Engineer: The target is small ribosomal subunit protein bS16: MVVIRLARGGSKHRPFYNVIVTDSRSRRDGRFIERVGFYNPVANEKQERVRLNADRLNHWIAQGAQVSDSVAKLIKEQKAA

The starting antibody Fv, numbered sequentially along each chain, is: VH: QVQLVQSGAEVKKPGSSVKVSCKASGGSFSINRISWVRQAPGQGLEWMGWILPFVSVTNYAQKFQGRVIITADESSNTAYMELNSLKSEDTAVYYCAKTRSSQSLKSDDDNVGFAMIWGQGTMVTVSS VL: DIVLTQTPLSLPVSLGDQASISCRSSQSAVQYYGYELFHWYLQKPGQSPKLLIYKASTRESGVPDRFSGSGSGTDFTLKISRVEAEDLGVYFCSQIDLGLQATFGAGTKLELK

Predicted complex (target, then binder):
């Protein structure tokens, strides 16, 4: 099954999240299928906080991908802005 | 108590369109897939498609692609199914259905898109 | 396309009988977090379908334990250990594919002899 979730990157004190499409079954190393955006919780005024590729998100959702609560929250926040 | 309440029965002529509503109460709406399933008299169940309301993403059965339009209105917690170019073989009871919840905290819970709650059905009769 | 073949299409019984309904799929059921996306519904006369069994073997809340589901891959079975009058109606199997599209079997009518 395919899921859309956050994957943590960045450093210990500067977290950064990729929005990834991945297989929900246990896989070695947490490999993923596609990166469809990012979330930078520590973005300054010059940096993008959230970027989501709506076309790729909607493509995967139409294929039956489940959306994690964290990603659903980001999608809702971006629509309200 | 989660309920799905559908619009009333309709009689239509061939070539026309019908739009059936499905109002959800007592549960989450925007993050649940809402499915539409029909049943011709004396026949089995036939899945038509679903919508995920908060992103307005749809998935249609190939048989209905090009004739069905499924939409949702988050402000009224209502999903709609419109079927165009009606034929006599489209005479059926049309059901909406959804899962009880999609807010599982873990991906191994009941976070699957299967119909647990069904509307009462809407009879659509297509006759000349 | 997935095809679900239910057997039998009609199952005449006496009250108290054990009943068994088979459903075969043309494609292996999709596993999602270790369970099958395969379900059973009962439609009583004049009513909407109601979920009985989901994930192949899990009973929905309020479903008596005389109902049991089993199977995996392409072969699934619903059993009723002792048929009661309230169990009469049409049973449908359903399989969900990777795109979350549903397929239904043709139904099995459980009816009195």
């Amino acid at each position: 099954m395919v899921v859309i979730r956050l994957a943590r990157g960045g450093s210990k004190h500067r977290p950064f999240y990729n929005v990834i499409v991945t297989d929900s079954r246990s896989r070695r190393d947490g490999r993923f299928i596609e990166r469809v955006g990012f979330y930078n919780p520590v973005a300054n005024e010059k940096q993008e906080r959230v970027r989501l590729n709506a076309d790729r998100l909607n493509h995967w959702i139409a294929q039956g991908a489940q959306v994690s609560d964290s990603v659903a929250k980001l999608i809702k926040e971006q629509k309200a802005a | 108590q989660v309920q799905l309440v559908q619009s009333g029965a309709e009689v239509k002529k061939p070539g026309s369109s019908v739009k059936v509503s499905c109002k959800a109460s007592g549960g989450s709406f925007s993050i649940n897939r809402i499915s539409w399933v029909r049943q011709a008299p004396g026949q089995g169940l036939e899945w038509m498609g679903w919508i995920l309301p908060f992103v307005s993403v749809t998935n249609y059965a190939q048989k209905f692609q090009g004739r069905v339009i499924i939409t949702a209105d988050e402000s009224s917690n209502t999903a709609y199914m419109e079927l165009n170019s009606l034929k006599s073989e489209d005479t059926a009871v049309y059901y909406c259905a959804k899962t009880r919840s999609s807010q599982s905290l873990k991906s191994d819970d009941d976070n699957v898109g299967f119909a647990m709650i069904w509307g009462q059905g809407t009879m659509v009769t297509v006759s000349s | 396309d997935i095809v679900l073949t239910q057997t039998p299409l009609s199952l005449p019984v006496s009250l108290g009988d054990q009943a068994s309904i088979s459903c075969r799929s043309s494609q292996s059921a999709v596993q999602y977090y270790g369970y099958e996306l395969f379900h059973w519904y009962l439609q009583k006369p004049g009513q909407s379908p109601k979920l009985l069994i989901y994930k192949a073997s899990t009973r929905e809340s309020g479903v008596p334990d005389r109902f049991s589901g089993s199977g995996s891959g392409t072969d699934f079975t619903l059993k009723i250990s002792r048929v009661e009058a309230e169990d009469l109606g049409v049973y449908f199997c359903s399989q969900i594919d990777l795109g979350l599209q549903a397929t239904f079997g043709a139904g099995t009518k459980l009816e009195l002899k």

Analyst: Every structure and every verdict on binding here comes from computation, not measurement.

Engineer: The first step combines heavy-chain V55S and S104G with light-chain L100W. What happens?

Analyst: Heavy-chain V55 rests against target I61, light-chain L100 against target G64, and heavy-chain S104 has no lasting contact. Predicted binding is far weaker, so the starting design remains the incumbent. No reliable pose emerges. Losing a hydrophobic contact or crowding in a tryptophan could be responsible.

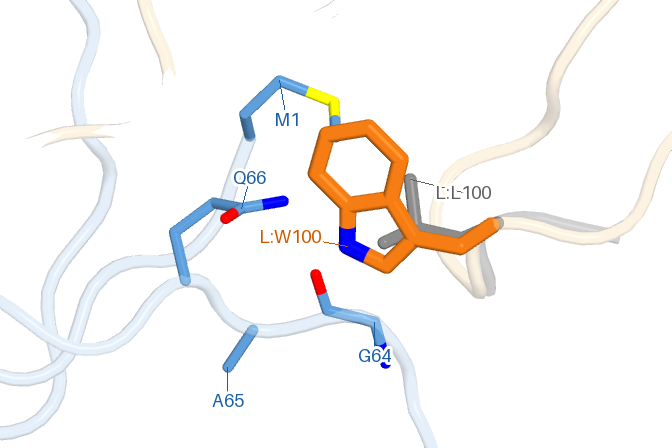
Light-chain L100W, overlaid on the earlier pose near target M1, G64, A65 and Q66, with the old side chain gray, the new orange and target residues blue. Throughout, dashed lines are the polar contacts of just the one model drawn; the text follows the consensus of the predictions, so the two can differ.

Engineer: What about light-chain Y33R alone?

Analyst: The tyrosine has no consistent partner. The substitution is predicted to stabilize the complex and is kept. Arginine finds no partner either, although light-chain L100 now reaches target M1, so the benefit may be indirect.

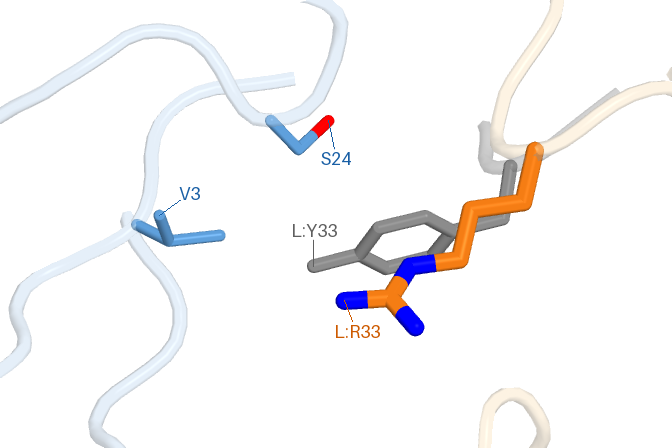
Light-chain Y33R near target V3 and S24.

Engineer: And heavy-chain D108E with light-chain L98E?

Analyst: The aspartate holds no contact, while the leucine grazes target M1, Q63 and G64. The pair is predicted to be neutral and is dropped. Each glutamate repeats its predecessor's pattern, suggesting that both positions are peripheral here.

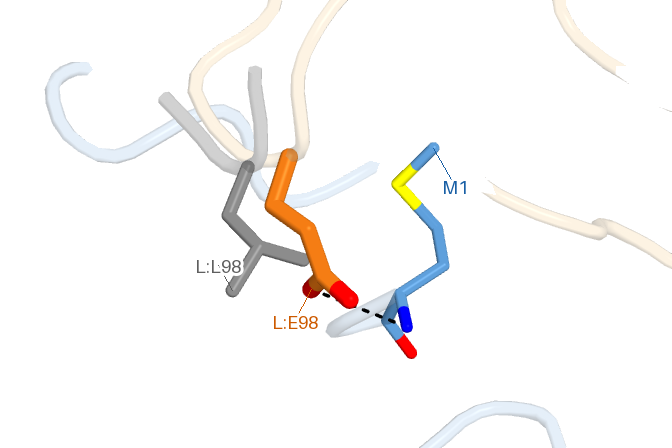
Light-chain L98E beside target M1.

Engineer: What does heavy-chain D109E do?

Analyst: This CDR-H3 aspartate has no regular target contact. Predicted binding is about the same, and the incumbent stays. Glutamate is equally unengaged. Heavy-chain L105 meets target V3 while light-chain L100 leaves target M1, possibly an even trade.

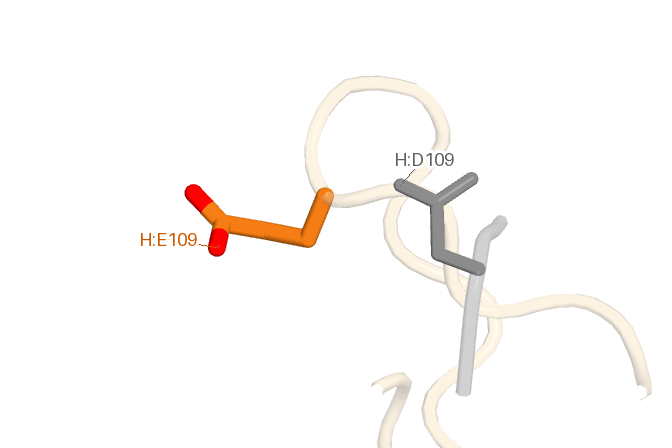
Heavy-chain D109E, with the old binder overlaid on the new pose and no target residue close enough to draw.

Engineer: How does light-chain Y32N fare?

Analyst: The tyrosine lies against target M1 and hydrogen-bonds to target Q66. The modelled interface is comparable, so the substitution is not adopted. Asparagine only brushes target R25, but a new contact between heavy-chain L105 and target V3 may compensate.

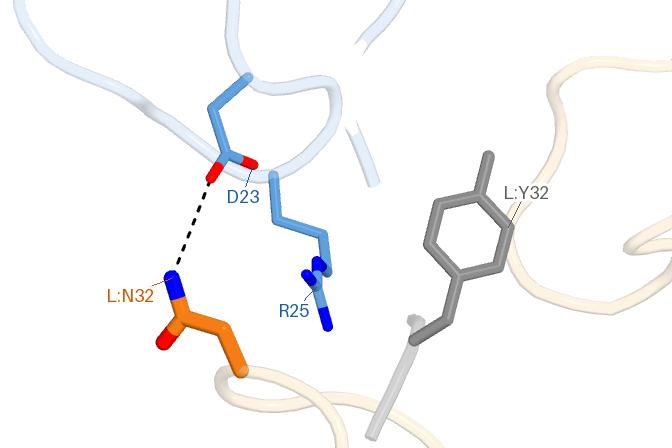
Light-chain Y32N near target D23 and R25, with the old binder overlaid on the new pose.

Engineer: Suppose heavy-chain F54V accompanies the light-chain reversion R33Y?

Analyst: The phenylalanine covers helical target residues A72, I75 and K76, and its backbone hydrogen-bonds to target K79. The arginine has no fixed partner. Together the substitutions are expected to reduce affinity, and both are discarded. Valine retains all but the A72 contact, and tyrosine skims target R25. Undoing the earlier arginine gain could explain this without any cost from valine.

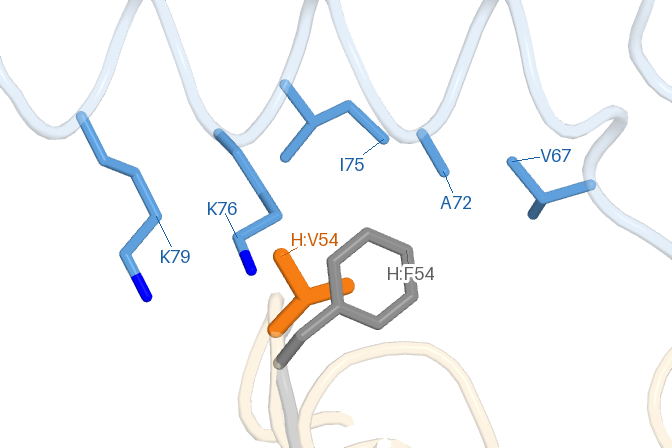
Heavy-chain F54V among target V67, A72, I75, K76 and K79.

Engineer: What comes of light-chain G99S?

Analyst: The glycine lightly touches target Q63 and G64. Serine is predicted to be neutral, leaving the incumbent in place. It adds only a glancing contact with target A62, probably too little to matter.

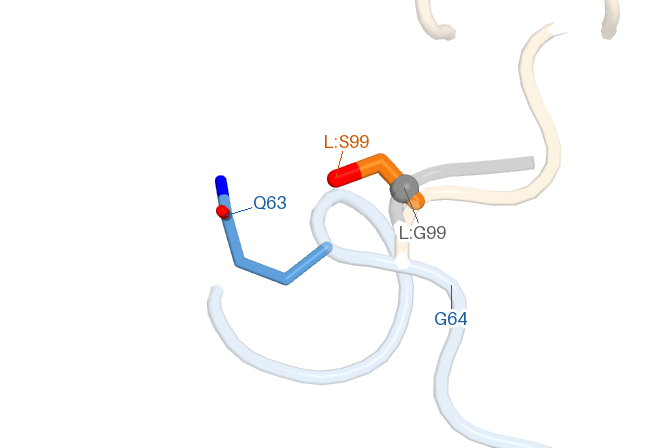
Light-chain G99S beside target Q63 and G64.

Engineer: And heavy-chain R33L together with heavy-chain V55F?

Analyst: The arginine hydrogen-bonds to the target backbone at I61 and A65, and the valine leans on target I61. The modelled interface deteriorates sharply, so the incumbent stands. The variant has no dependable pose. Leucine's side chain cannot donate hydrogen bonds, and phenylalanine may be too bulky, but their effects cannot be separated.

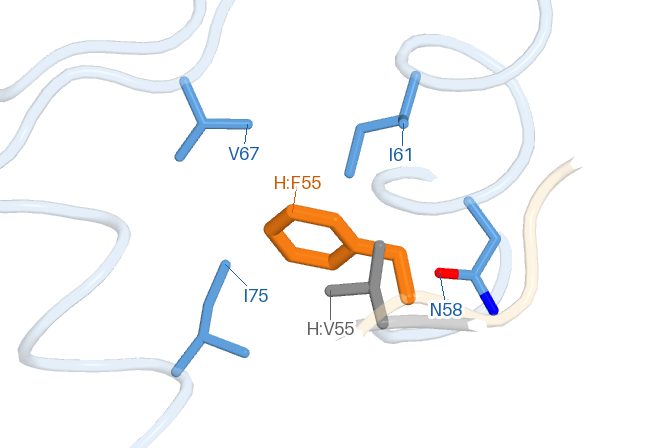
Heavy-chain V55F among target N58, I61, V67 and I75.

Engineer: Next come heavy-chain G113P and light-chain R33Y and L100S. What is the prediction?

Analyst: Of the old residues, only the leucine consistently touches the target, at M1 and G64. The combination is expected to enhance affinity and becomes the incumbent. Serine stays against target G64 and hydrogen-bonds to its backbone and to target Q66. Proline presses on Q66, while tyrosine meets target V3 and S24, bonding to S24 through its backbone.

Elsewhere, heavy-chain R33 bonds to target Q66, heavy-chain I31 reaches target A72, and light-chain Q31 pairs backbones with target M1, though heavy-chain W50 leaves target A62. Proline may stiffen CDR-H3, and serine may suit this polar patch better than leucine, but no single substitution can take the credit.

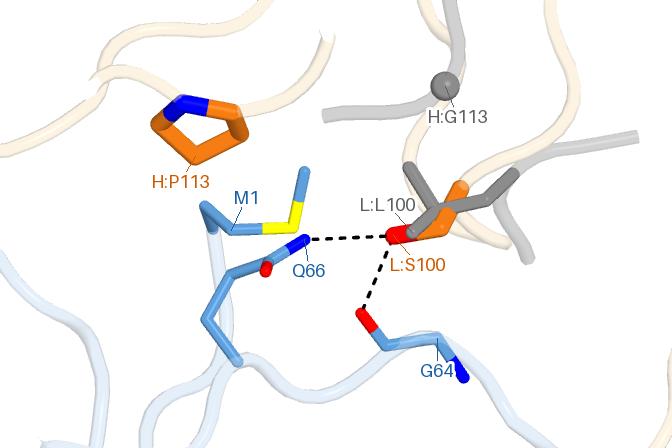
Light-chain L100S and heavy-chain G113P around target M1, G64 and Q66.

Engineer: How does heavy-chain D109E behave in this background?

Analyst: The aspartate still lacks a partner. Expected affinity is essentially unchanged, and the substitution is left out. Glutamate remains unengaged. Heavy-chain D108 meets target S68, perhaps offsetting light-chain Y33's lost contact with target V3.

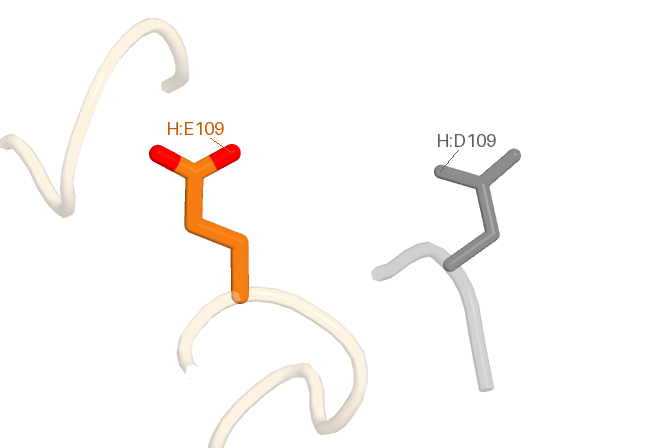
Heavy-chain D109E, with the old binder overlaid on the new pose and no target residue within drawing range.

Engineer: What about heavy-chain P113N with light-chain Y33S?

Analyst: The proline sits against target Q66, and the tyrosine engages target V3 and S24. This step is predicted to destabilize the complex greatly and is rejected. Asparagine holds no contact, and serine touches target M1 instead. Light-chain V30 and Q31 lose target M1, and light-chain Y32 loses target V3, although heavy-chain F114 picks up target M1 and Q66. The proline, the aromatic ring or both may help seat their loops.

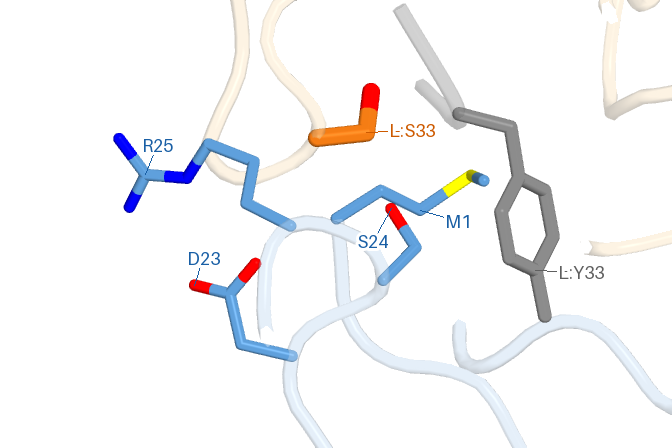
Light-chain Y33S near target M1, D23, S24 and R25, with the old binder overlaid on the new pose.

Engineer: And heavy-chain D108E by itself?

Analyst: The aspartate makes no persistent contact. The predicted effect is neutral, so nothing is carried forward. Glutamate makes none either, and a longer side chain with the same charge apparently matters little here.

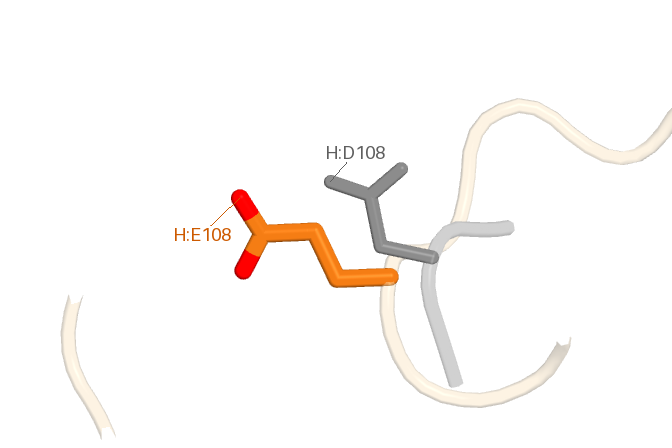
Heavy-chain D108E, with no target residue near enough to show.

Engineer: What follows from heavy-chain F54V plus light-chain Y33Q and S100Y?

Analyst: On the target, phenylalanine contacts A72, I75, K76 and K79, tyrosine contacts V3 and S24, and serine bonds to G64 and Q66. Predicted binding is weaker, and the incumbent holds. The pose shifts, with valine keeping phenylalanine's partners and glutamine moving to target R25. The new tyrosine keeps the Q66 bond but lacks the one to G64's backbone. Despite some gains elsewhere, heavy-chain R33 and P113 both lose target Q66. The light-chain substitutions look the likelier cause, though neither is isolated.

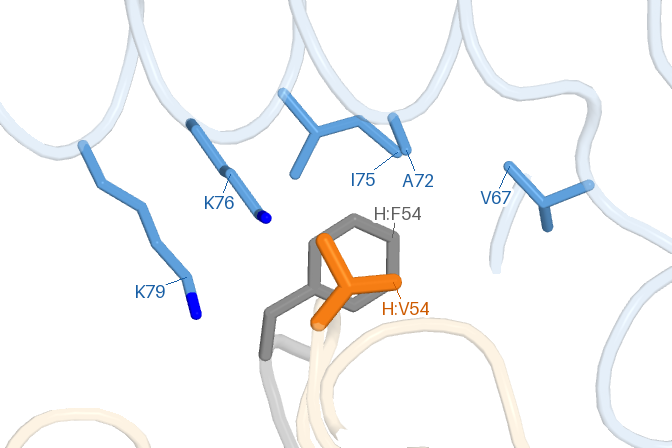
Heavy-chain F54V facing target V67, A72, I75, K76 and K79.

Engineer: And if heavy-chain F54V is paired with heavy-chain S107D?

Analyst: The phenylalanine has those same partners, and the serine has no settled contact. The pair is predicted to be beneficial, and both join the incumbent. Valine keeps target I75, K76 and the backbone bond to K79, while aspartate finds no partner. Heavy-chain S30 and I31 gain target K76 and K73 respectively, and heavy-chain N32 hydrogen-bonds to target D69. Hydrogen bonds disappear from heavy-chain R33 to target I61, and from light-chain Q31 and Y33 to target M1 and S24.

The smaller valine may let CDR-H1 approach the helix, or aspartate may favor this basic target through long-range attraction. Their shares are unknown.

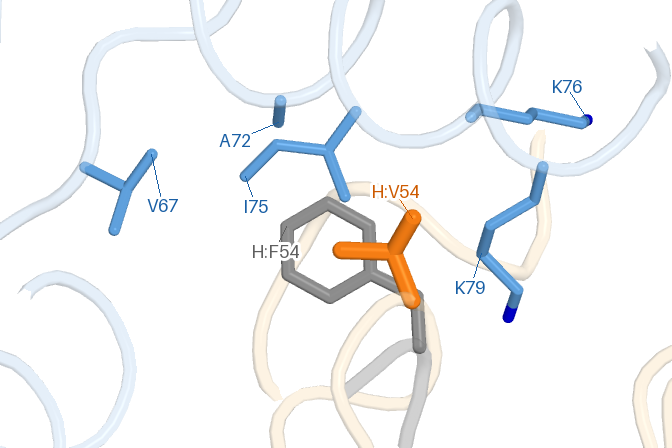
Heavy-chain F54V alongside target V67, A72, I75, K76 and K79.

Engineer: How about heavy-chain N59T and N111G with light-chain L98Y?

Analyst: Heavy-chain N111 hydrogen-bonds to target Q66 and D69. Heavy-chain N59 just brushes target A62, as the leucine does target M1, Q63 and G64. The set is predicted to be deleterious and is dropped. Threonine bonds to A62's backbone and tyrosine rests on M1, but glycine holds nothing. Heavy-chain N32, R33 and L52 also lose their links to target D69, G64 and V67 respectively. Losing the polar network around heavy-chain N111 plausibly outweighs the gains.

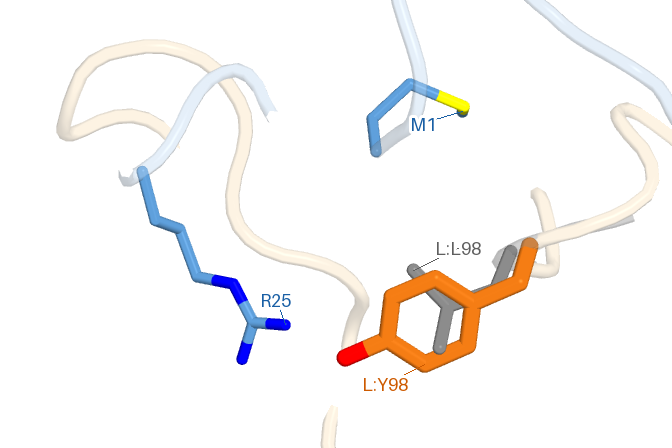
Light-chain L98Y near target M1 and R25.

Engineer: What do heavy-chain V57I, N111E and P113R give?

Analyst: On the target, valine touches N58, I61 and A62, asparagine bonds to Q66 and D69, and proline abuts Q66. The modelled interface deteriorates, so the incumbent is retained. Isoleucine keeps valine's partners, and arginine forms a salt bridge with target D69 and bonds to target V67's backbone. Glutamate is unengaged, however, and heavy-chain N32, R33 and L52 lose the same links as in the previous step. That repetition points toward the missing asparagine, although removing proline may contribute.

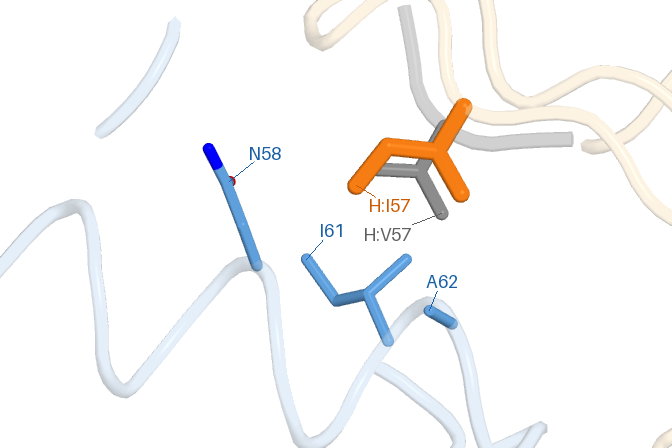
Heavy-chain V57I against target N58, I61 and A62.

Engineer: Which design is best overall?

Analyst: It carries heavy-chain F54V, S107D and G113P and light-chain L100S, with light-chain Y33 restored. Its modelled pose is confident, and predicted binding is far stronger than at the start: VH: QVQLVQSGAEVKKPGSSVKVSCKASGGSFSINRISWVRQAPGQGLEWMGWILPVVSVTNYAQKFQGRVIITADESSNTAYMELNSLKSEDTAVYYCAKTRSSQSLKDDDDNVPFAMIWGQGTMVTVSS VL: DIVLTQTPLSLPVSLGDQASISCRSSQSAVQYYGYELFHWYLQKPGQSPKLLIYKASTRESGVPDRFSGSGSGTDFTLKISRVEAEDLGVYFCSQIDLGSQATFGAGTKLELK

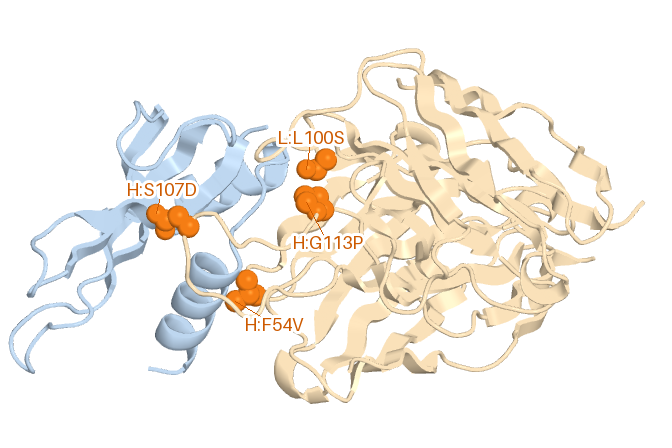
The whole final complex, with the target pale blue, the binder pale orange and side chains that differ from the start as orange spheres.

Engineer: What does this target want from a binder?

Analyst: The predictions favor a polar center around target G64, A65, Q66 and D69. Heavy-chain R33 and the small light-chain S100 hydrogen-bond to the target backbone, heavy-chain N32 and N111 offer neutral amides to target D69, and heavy-chain P113 supplies a rigid ring against target Q66.

On one flank, they favor compact hydrophobic residues at heavy-chain 54, 55 and 57, alongside heavy-chain W50 and L52, covering the target helices around I61 and I75. Acidic heavy-chain E74 pairs with target K79. On the other flank, light-chain Y32 and Y33 cover the patch around target V3 and S24, though Y32 appears replaceable in an earlier background.

They disfavor combinations that remove heavy-chain R33, N111 or P113, put serine or phenylalanine at heavy-chain 55, put serine or glutamine at light-chain 33, or place a large aromatic at light-chain 100. Those warnings all rest on grouped substitutions, so individual blame is uncertain. Lengthening the acids at heavy-chain 108 or 109 brings no predicted gain.